Reading the Interface Between a Minibinder and Pam3 gp18

An arginine on a loop of the target has four binder side chains gathered around it. The target is the cyanophage baseplate Pam3 plug gp18 domain-containing protein, and the binder is a three-helix miniprotein of 64 residues. Every structure and outcome here is a computed guess, presumably a sensible one, and none has been measured.

Target sequence: MAQYLKIDLVEKYNNSYSVILEEVEYRIEIKYNRRNDGWYLSFYDPQTYDLDADDNSDSMILGGKKLMPNQNILWRSNDDRLPTGVLAPMDTTRSENPAPVSLDNLGTSKQYELIYFTRQQVIDSQDG

Starting binder: SKEAALIYLRAAQILLSEREPQSEEERERVRRAYSQLWALIQRIPESDNVEELERELREVMRNN

Here is the predicted structure of the unmutated complex.
């Protein structure tokens, strides 16, 4: 049985909300950038994140990672506060050369769904 | 489900792409494993036994 988490977009352009990953709460921002037709994701410490501030750089754990098809945005991140799993826009088609992640193709029931899975979940699917 | 099988096969490909092979032999094994997972992805529509695909995924990952 699949145990991965789907992370839905709740707004058309700018998403900011809390998620729980491996029992740890994070503040995430998923924002569309019109200049390059791309989506960017950032992680923040929810305890220091200020909804009213213009600048949350002091709360930022991981900043401005572009969502790329089937690529783990957590890869090569060296911050111990981040989750150890994989967070990626996963292509729900079988395309070998997928289109870029863009405004109209990311989200629930679209070509790309933003998915989090633990490394243990992948190991468990290998054996149970 | 076929959706879950696709997600796990792609997840395994992501994990393979994150490896840093230490030798030419390891690089070839990773490349071969990646191609094997891709072949399993292509078999999903024709498969009447998703559990067999998942078993083959396990063997690919165990062998590299």
């Amino acid at each position: 049985m699949a145990q991965y988490l789907k992370i839905d977009l709740v707004e058309k352009y700018n998403n900011s909300y809390s998620v729980i990953l491996e029992e740890v709460e994070y503040r995430i921002e998923i924002k569309y950038n019109r200049r390059n037709d791309g989506w960017y994701l950032s992680f923040y410490d929810p305890q220091t994140y200020d909804l009213d501030a213009d600048d949350n750089s002091d709360s930022m754990i991981l900043g401005g990672k572009k969502l790329m098809p089937n690529q783990n945005i957590l890869w090569r991140s060296n911050d111990d506060r981040l989750p150890t799993g994989v967070l990626a826009p996963m292509d729900t088609t079988r395309s070998e050369n997928p289109a870029p992640v863009s405004l109209d193709n990311l989200g629930t029931s679209k070509q790309y769904e933003l998915i989090y899975f633990t490394r243990q979940q992948v190991i468990d699917s290998q054996d149970g | 489900s076929k959706e879950a099988a696709l997600i796990y096969l792609r997840a395994a490909q992501i994990l393979l792409s994150e490896r840093e092979p230490q030798s030419e032999e390891e690089r070839e094994r990773v490349r071969r494993a990646y191609s094997q997972l891709w072949a399993l992805i292509q078999r999903i529509p024709e498969s009447d036994n998703v559990e067999e695909l998942e078993r083959e995924l396990r063997e690919v990952m165990r062998n590299n």

That arginine is the target's R94, which meets binder helix 2. Helix 1 runs across the target's Y4, M90, I115 and F117, while helix 3 reaches the target's Q126. Each swap alters the binder, starting from the best design so far.

1. What happens when Y8F removes a hydroxyl from helix 1? Prediction: the swap is harmless but brings no gain, and is not kept. The ring still touches the target's Y4, while losing A2, S125 and a hydrogen bond to the backbone of Q3. That bond seems to contribute little here.

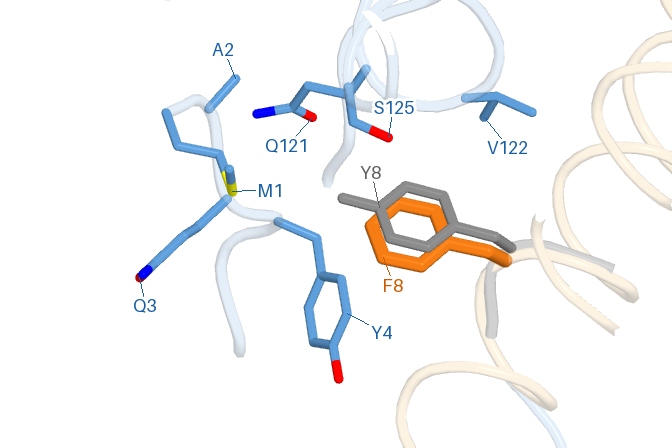
Y8F near the target's A2, Q3, Y4 and S125, with the old side chain gray, the new one orange and target residues blue. In every panel, a dashed line is a polar contact in that particular model; the description keeps to bonds found in a majority of the models.

2. What about P45Q in helix 2, with R58Y and R62K in helix 3? Prediction: the set is tolerated, leaving the starting design in place. Q45 meets the target's R94 as proline did, and Y58 keeps the target's Q126 but gives up S125 and D127. Position 62 has no steady partner either way.

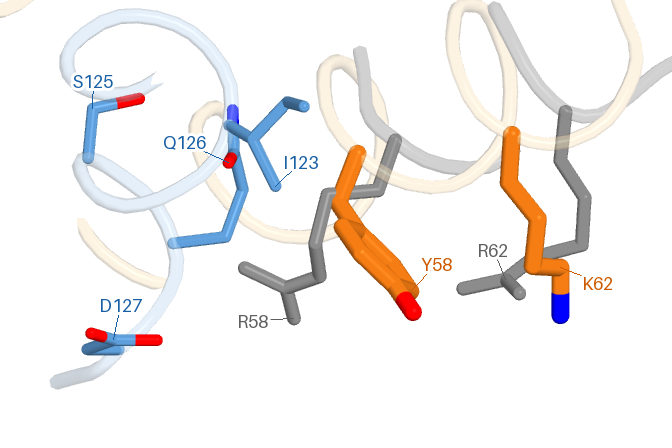
R58Y and R62K, shown with the target's S125, Q126 and D127.

3. Suppose E3S and L6A shorten two side chains early in helix 1? Prediction: the pair is very damaging, and the binder can no longer be placed reliably. E3 had a salt bridge to the target's K6, and L6 rested on the target's T92. Losing either could be responsible.

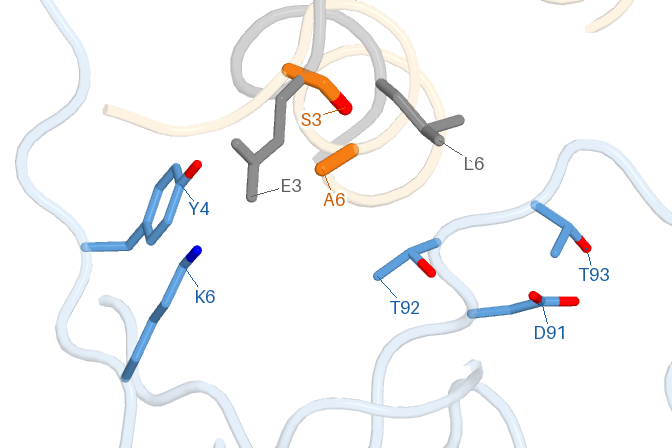
E3S and L6A overlaid on the earlier pose, near the target's K6 and T92.

4. How do L15W in helix 1 and I41L in helix 2 fare together? Prediction: the design badly underperforms in silico, with no trustworthy binding geometry. Tryptophan may be too bulky where L15 met the target's V122, although reshaping position 41 beside the target's R94 could also matter.

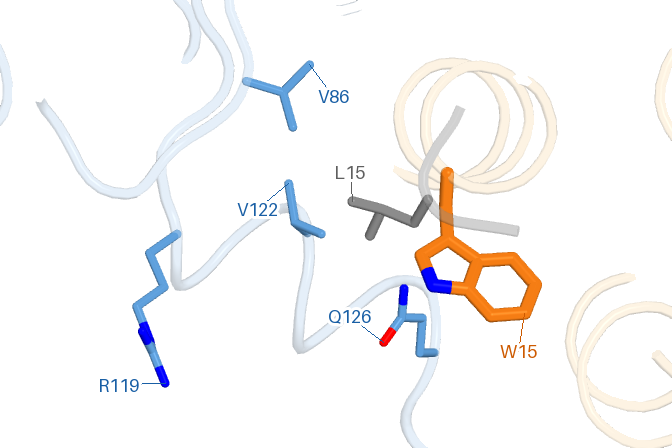
L15W among the target's V86, R119 and V122.

5. What does a negative charge at position 41, I41D, do? Prediction: it is harmful. Aspartate trades isoleucine's packing against the target's R94 for a salt bridge and a backbone hydrogen bond, while the binder's I7 and Y8 lose some packing. The new ion pair may not repay those losses and the cost of shedding water.

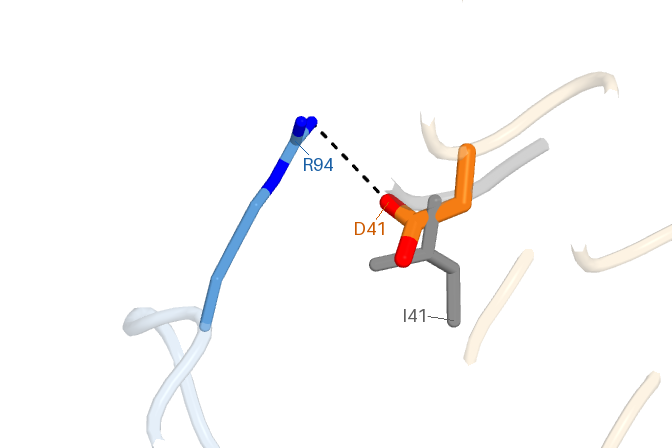
I41D beside the target's R94.

6. And if E18W puts a large ring late in helix 1? Prediction: the swap is severely damaging and leaves the binder's placement uncertain. E18 hydrogen-bonded to the target's N72, lay against W75 and paired with R119. Tryptophan has no negative charge and probably fits this polar spot poorly.

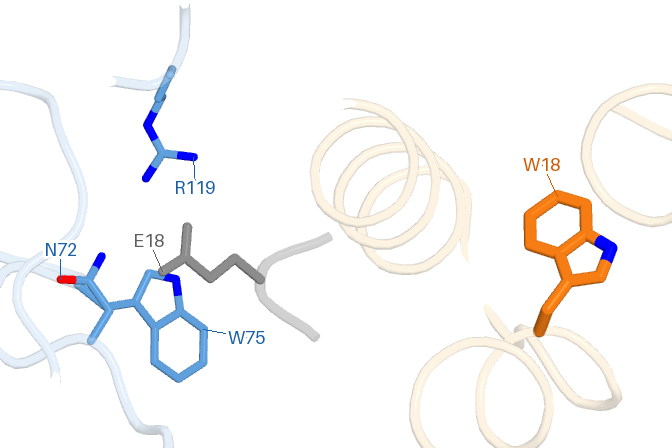
E18W overlaid on the earlier pose, with the target's N72, W75 and R119.

7. What follows from L15F with I41R? Prediction: the design underperforms in silico, and no dependable pose emerges. Phenylalanine might crowd the target's V122, and arginine replaces a nonpolar neighbour of the target's R94 with a like charge. These effects cannot be separated.

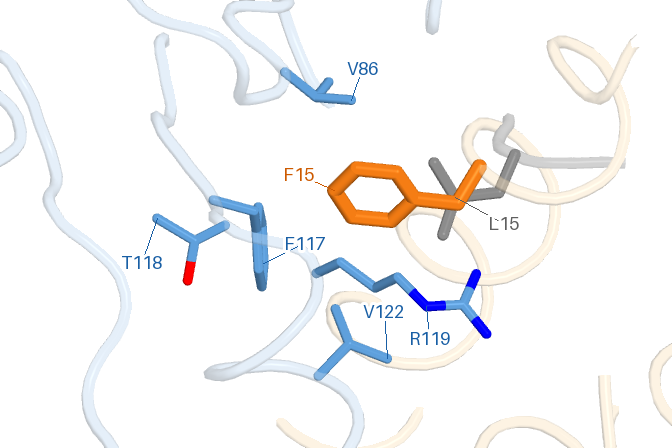
L15F near the target's V86, F117, R119 and V122.

8. What do I7F, Y8F and R10Y do together in helix 1? Prediction: they are advantageous, giving a new best design so far. F7 keeps the target's Y4, M90 and I115 and adds T92, E113 and F117. F8 leaves the target's Y4 and Q3 but gains F117 and V122. Y10 gives up the salt bridge to the target's D91, yet still hydrogen-bonds to its backbone and now touches M90. Broad rings plausibly suit this largely nonpolar surface. Y8F alone changed little, so the gain presumably needs at least one of its companions.

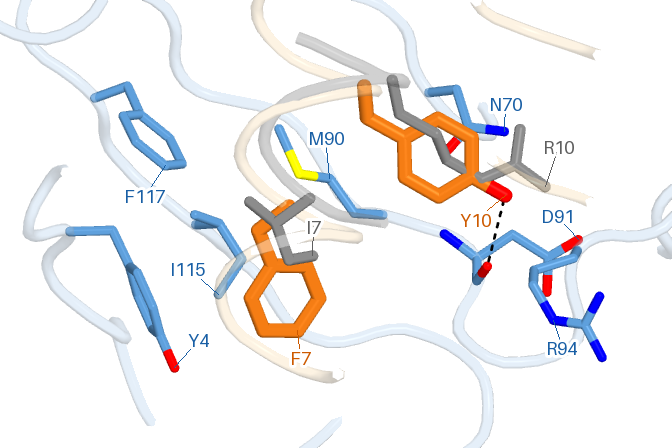
I7F and R10Y against the target's Y4, M90, D91, I115 and F117.

9. How does a smaller ring in helix 2, W38Y, compare? Prediction: it is harmful. Tryptophan spanned the target's R94, S95 and E96, whereas tyrosine only grazes E96, suggesting that ring area matters along this loop. A salt bridge from the binder's E20 to the target's R76 also disappears.

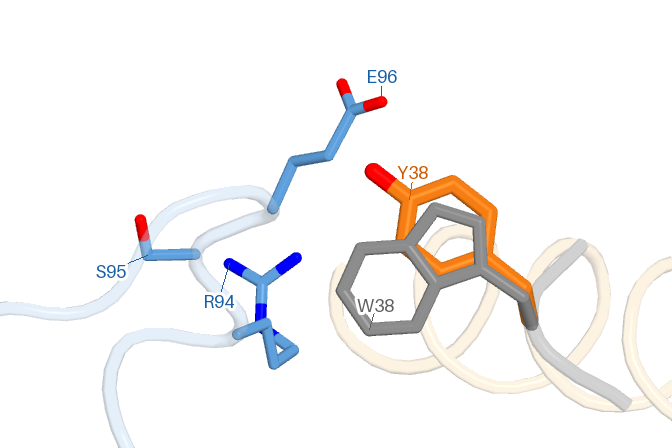
W38Y alongside the target's R94, S95 and E96.

10. What if helix 1 takes L6Y, F8Y and S17R? Prediction: the trio is highly damaging, with no pose reliable enough to interpret. Previously L6 touched the target's T92 and R94, F8 lay against the target's F117 and V122, and S17 just brushed the target's W75. All three side chains grow, so crowding is one possibility.

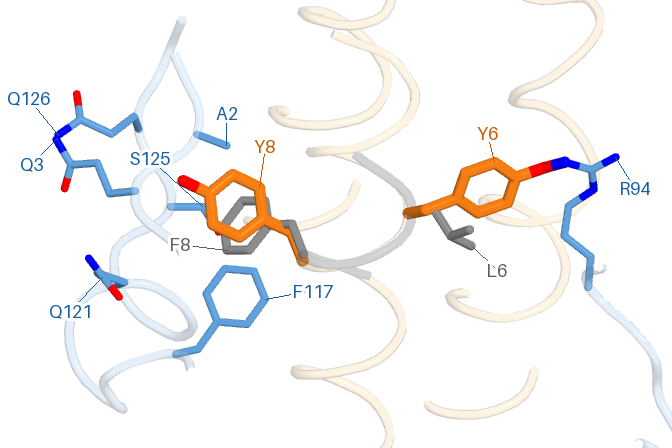
L6Y and F8Y with the target's A2, R94, F117 and S125.

11. What about pairing F8Y with E18T? Prediction: this design underperforms in silico by a wide margin, and its placement is unresolved. Threonine cannot reproduce E18's salt bridge to the target's R119. The added hydroxyl at position 8 may also sit poorly by the target's F117 and V122.

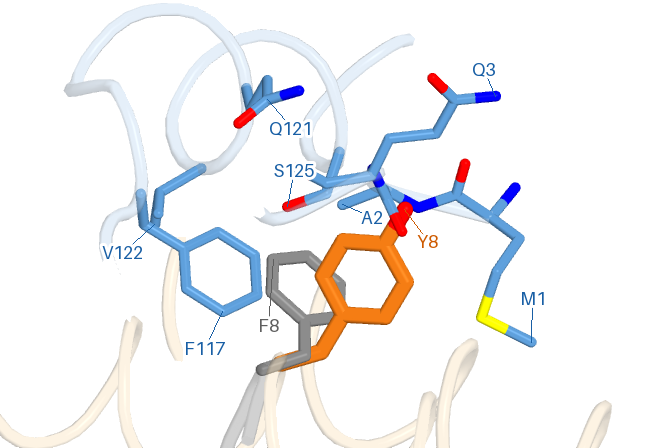
F8Y overlaid on the earlier pose, near the target's A2, F117, V122 and S125.

12. What comes of one swap per helix, E3N, Q42H and R62Y? Prediction: the combination is harmful. N3 loses E3's links to the target's Y4 and K6. H42 hydrogen-bonds to the target's E96 instead of R94, and the binder's W38 loses that arginine too. Y62 finds no steady partner. Either set of lost polar contacts could explain the decline.

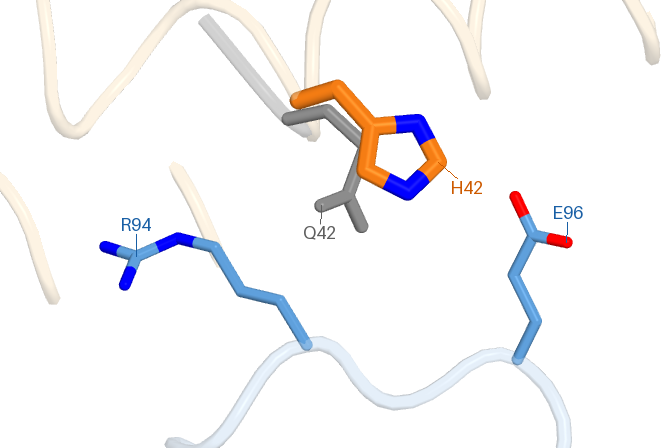
Q42H with the target's R94 and E96.

13. How about L15V in helix 1 and Q22N in the following loop? Prediction: the design outperforms the best so far in silico, and both swaps carry forward. V15 keeps the target's V122 but no longer reaches V86 or R119, and position 22 has no steady target contact before or after. The contacts do not explain the gain.

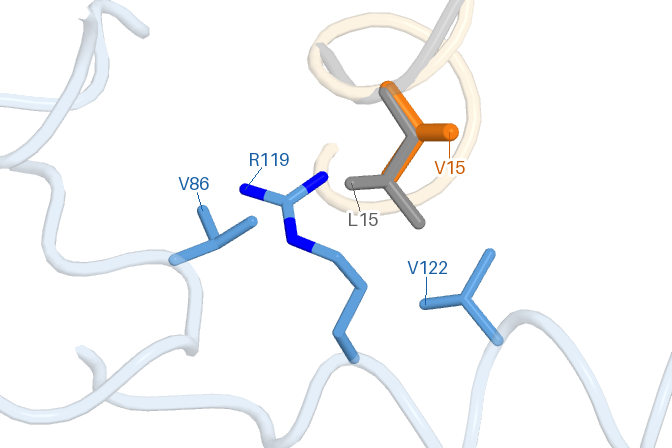
L15V near the target's V86, R119 and V122.

14. What do S1V at the binder's tip and E54D in helix 3 change? Prediction: they are strongly damaging. Both original residues merely skimmed the target's M1, and neither replacement holds a contact. So small a difference at the interface leaves the large drop unexplained.

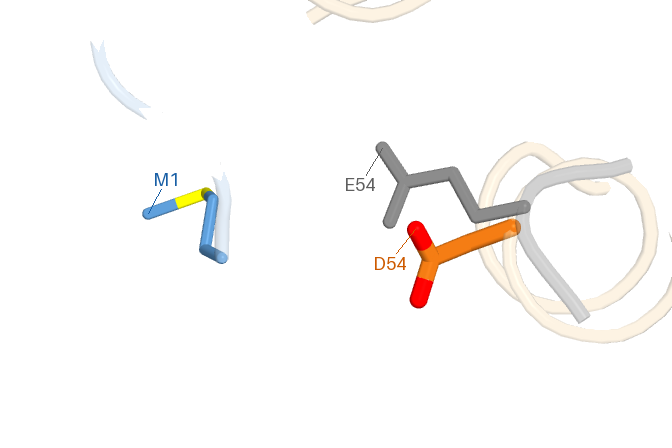
E54D and the target's M1.

15. What if L6F and S17L add nonpolar bulk to helix 1? Prediction: the pair is very harmful. F6 adds the target's D91 to its contacts, but neighbouring F7 loses the target's T92 and E113, and the binder's Q42 loses a hydrogen bond to the target's R94. L17 has no lasting contact. The new ring may disturb its neighbours, though it is not tested alone.

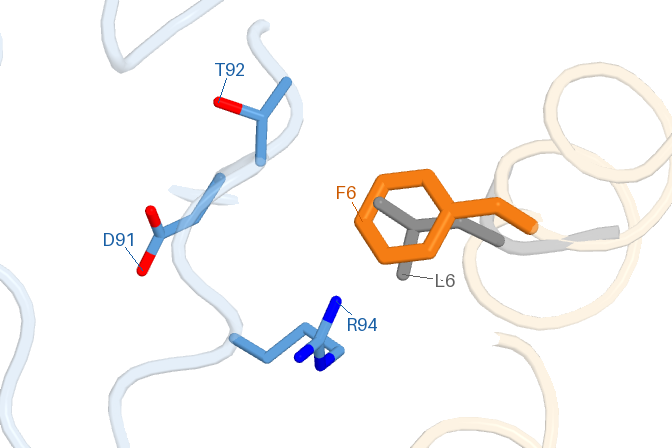
L6F beside the target's D91, T92 and R94.

16. How does helix 2 respond to P45W? Prediction: the design greatly underperforms in silico. Tryptophan touches the target's T93 as well as R94, but two hydrogen bonds vanish, from the binder's E3 to the target's Y4 and from the binder's Q42 to the target's R94. Since glutamine was tolerated here in design 2, bulk is a likelier cause than losing proline.

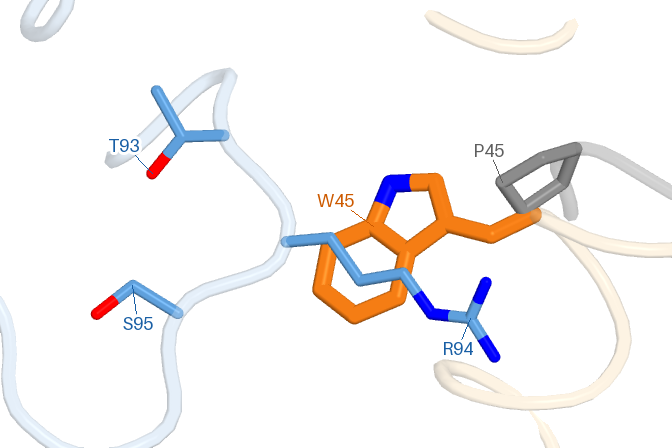
P45W by the target's T93, R94 and S95.

17. What about L16V, at a helix 1 position with no steady target contact? Prediction: it is helpful, and the swap is kept. Valine has no target partner either. Elsewhere the binder's E3 gains packing against the target's Y4, while the binder's F7 loses the target's F117. A subtle shift of the helix is possible, but the contacts offer no clear reason.

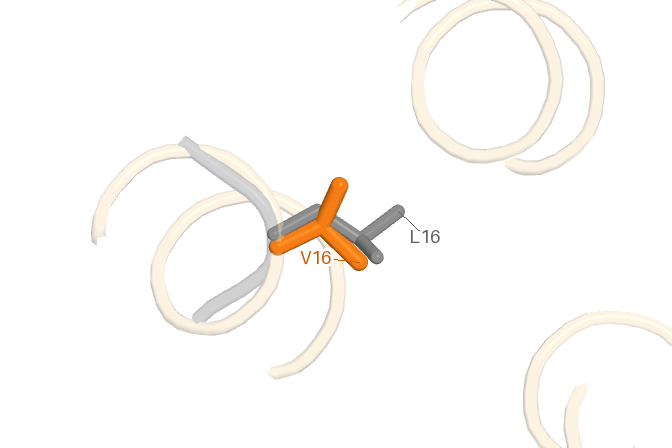
L16V, with no target residue close enough to be drawn.

Design 17 is the best overall. It carries I7F, Y8F, R10Y, L15V, L16V and Q22N, has a confidently modelled interface, and far outperforms the starting binder in silico.

Final binder: SKEAALFFLYAAQIVVSEREPNSEEERERVRRAYSQLWALIQRIPESDNVEELERELREVMRNN

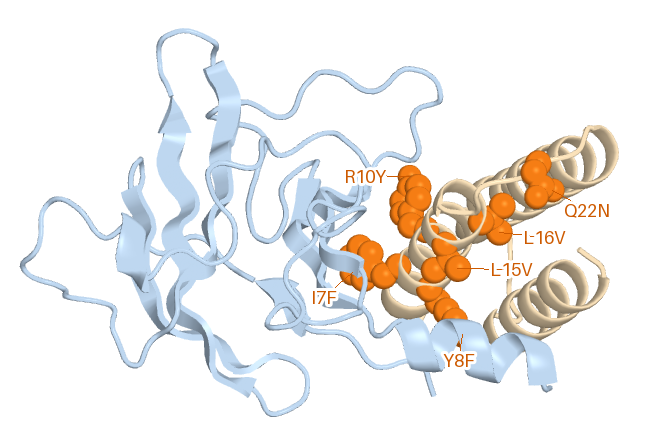
The whole final complex, with the target pale blue, the binder pale orange and side chains that differ from the start as orange spheres.

So what does this target want? The predictions favor an aromatic group on binder helix 1: phenylalanine at 7 over the target's Y4, M90 and I115, phenylalanine at 8 against the target's F117 and V122, and tyrosine at 10 by the target's D91. They favor flanking glutamates at 3 and 18, paired with the target's K6 and R119, and modest aliphatic side chains at 6, 15 and 16. Around the target's R94, they favor a broad tryptophan at binder position 38, a nonpolar isoleucine at 41 and a hydrogen-bonding glutamine at 42.

Single swaps argue against tryptophan at 18 or 45, aspartate at 41 and tyrosine at 38. Rings at 6 and 15 also look unfavorable, although that reading, like those for positions 3, 7, 8, 10 and 42, rests on combined swaps. In these predictions, a new contact is often a poor bargain when it costs the existing hydrogen bonds to the target's R94.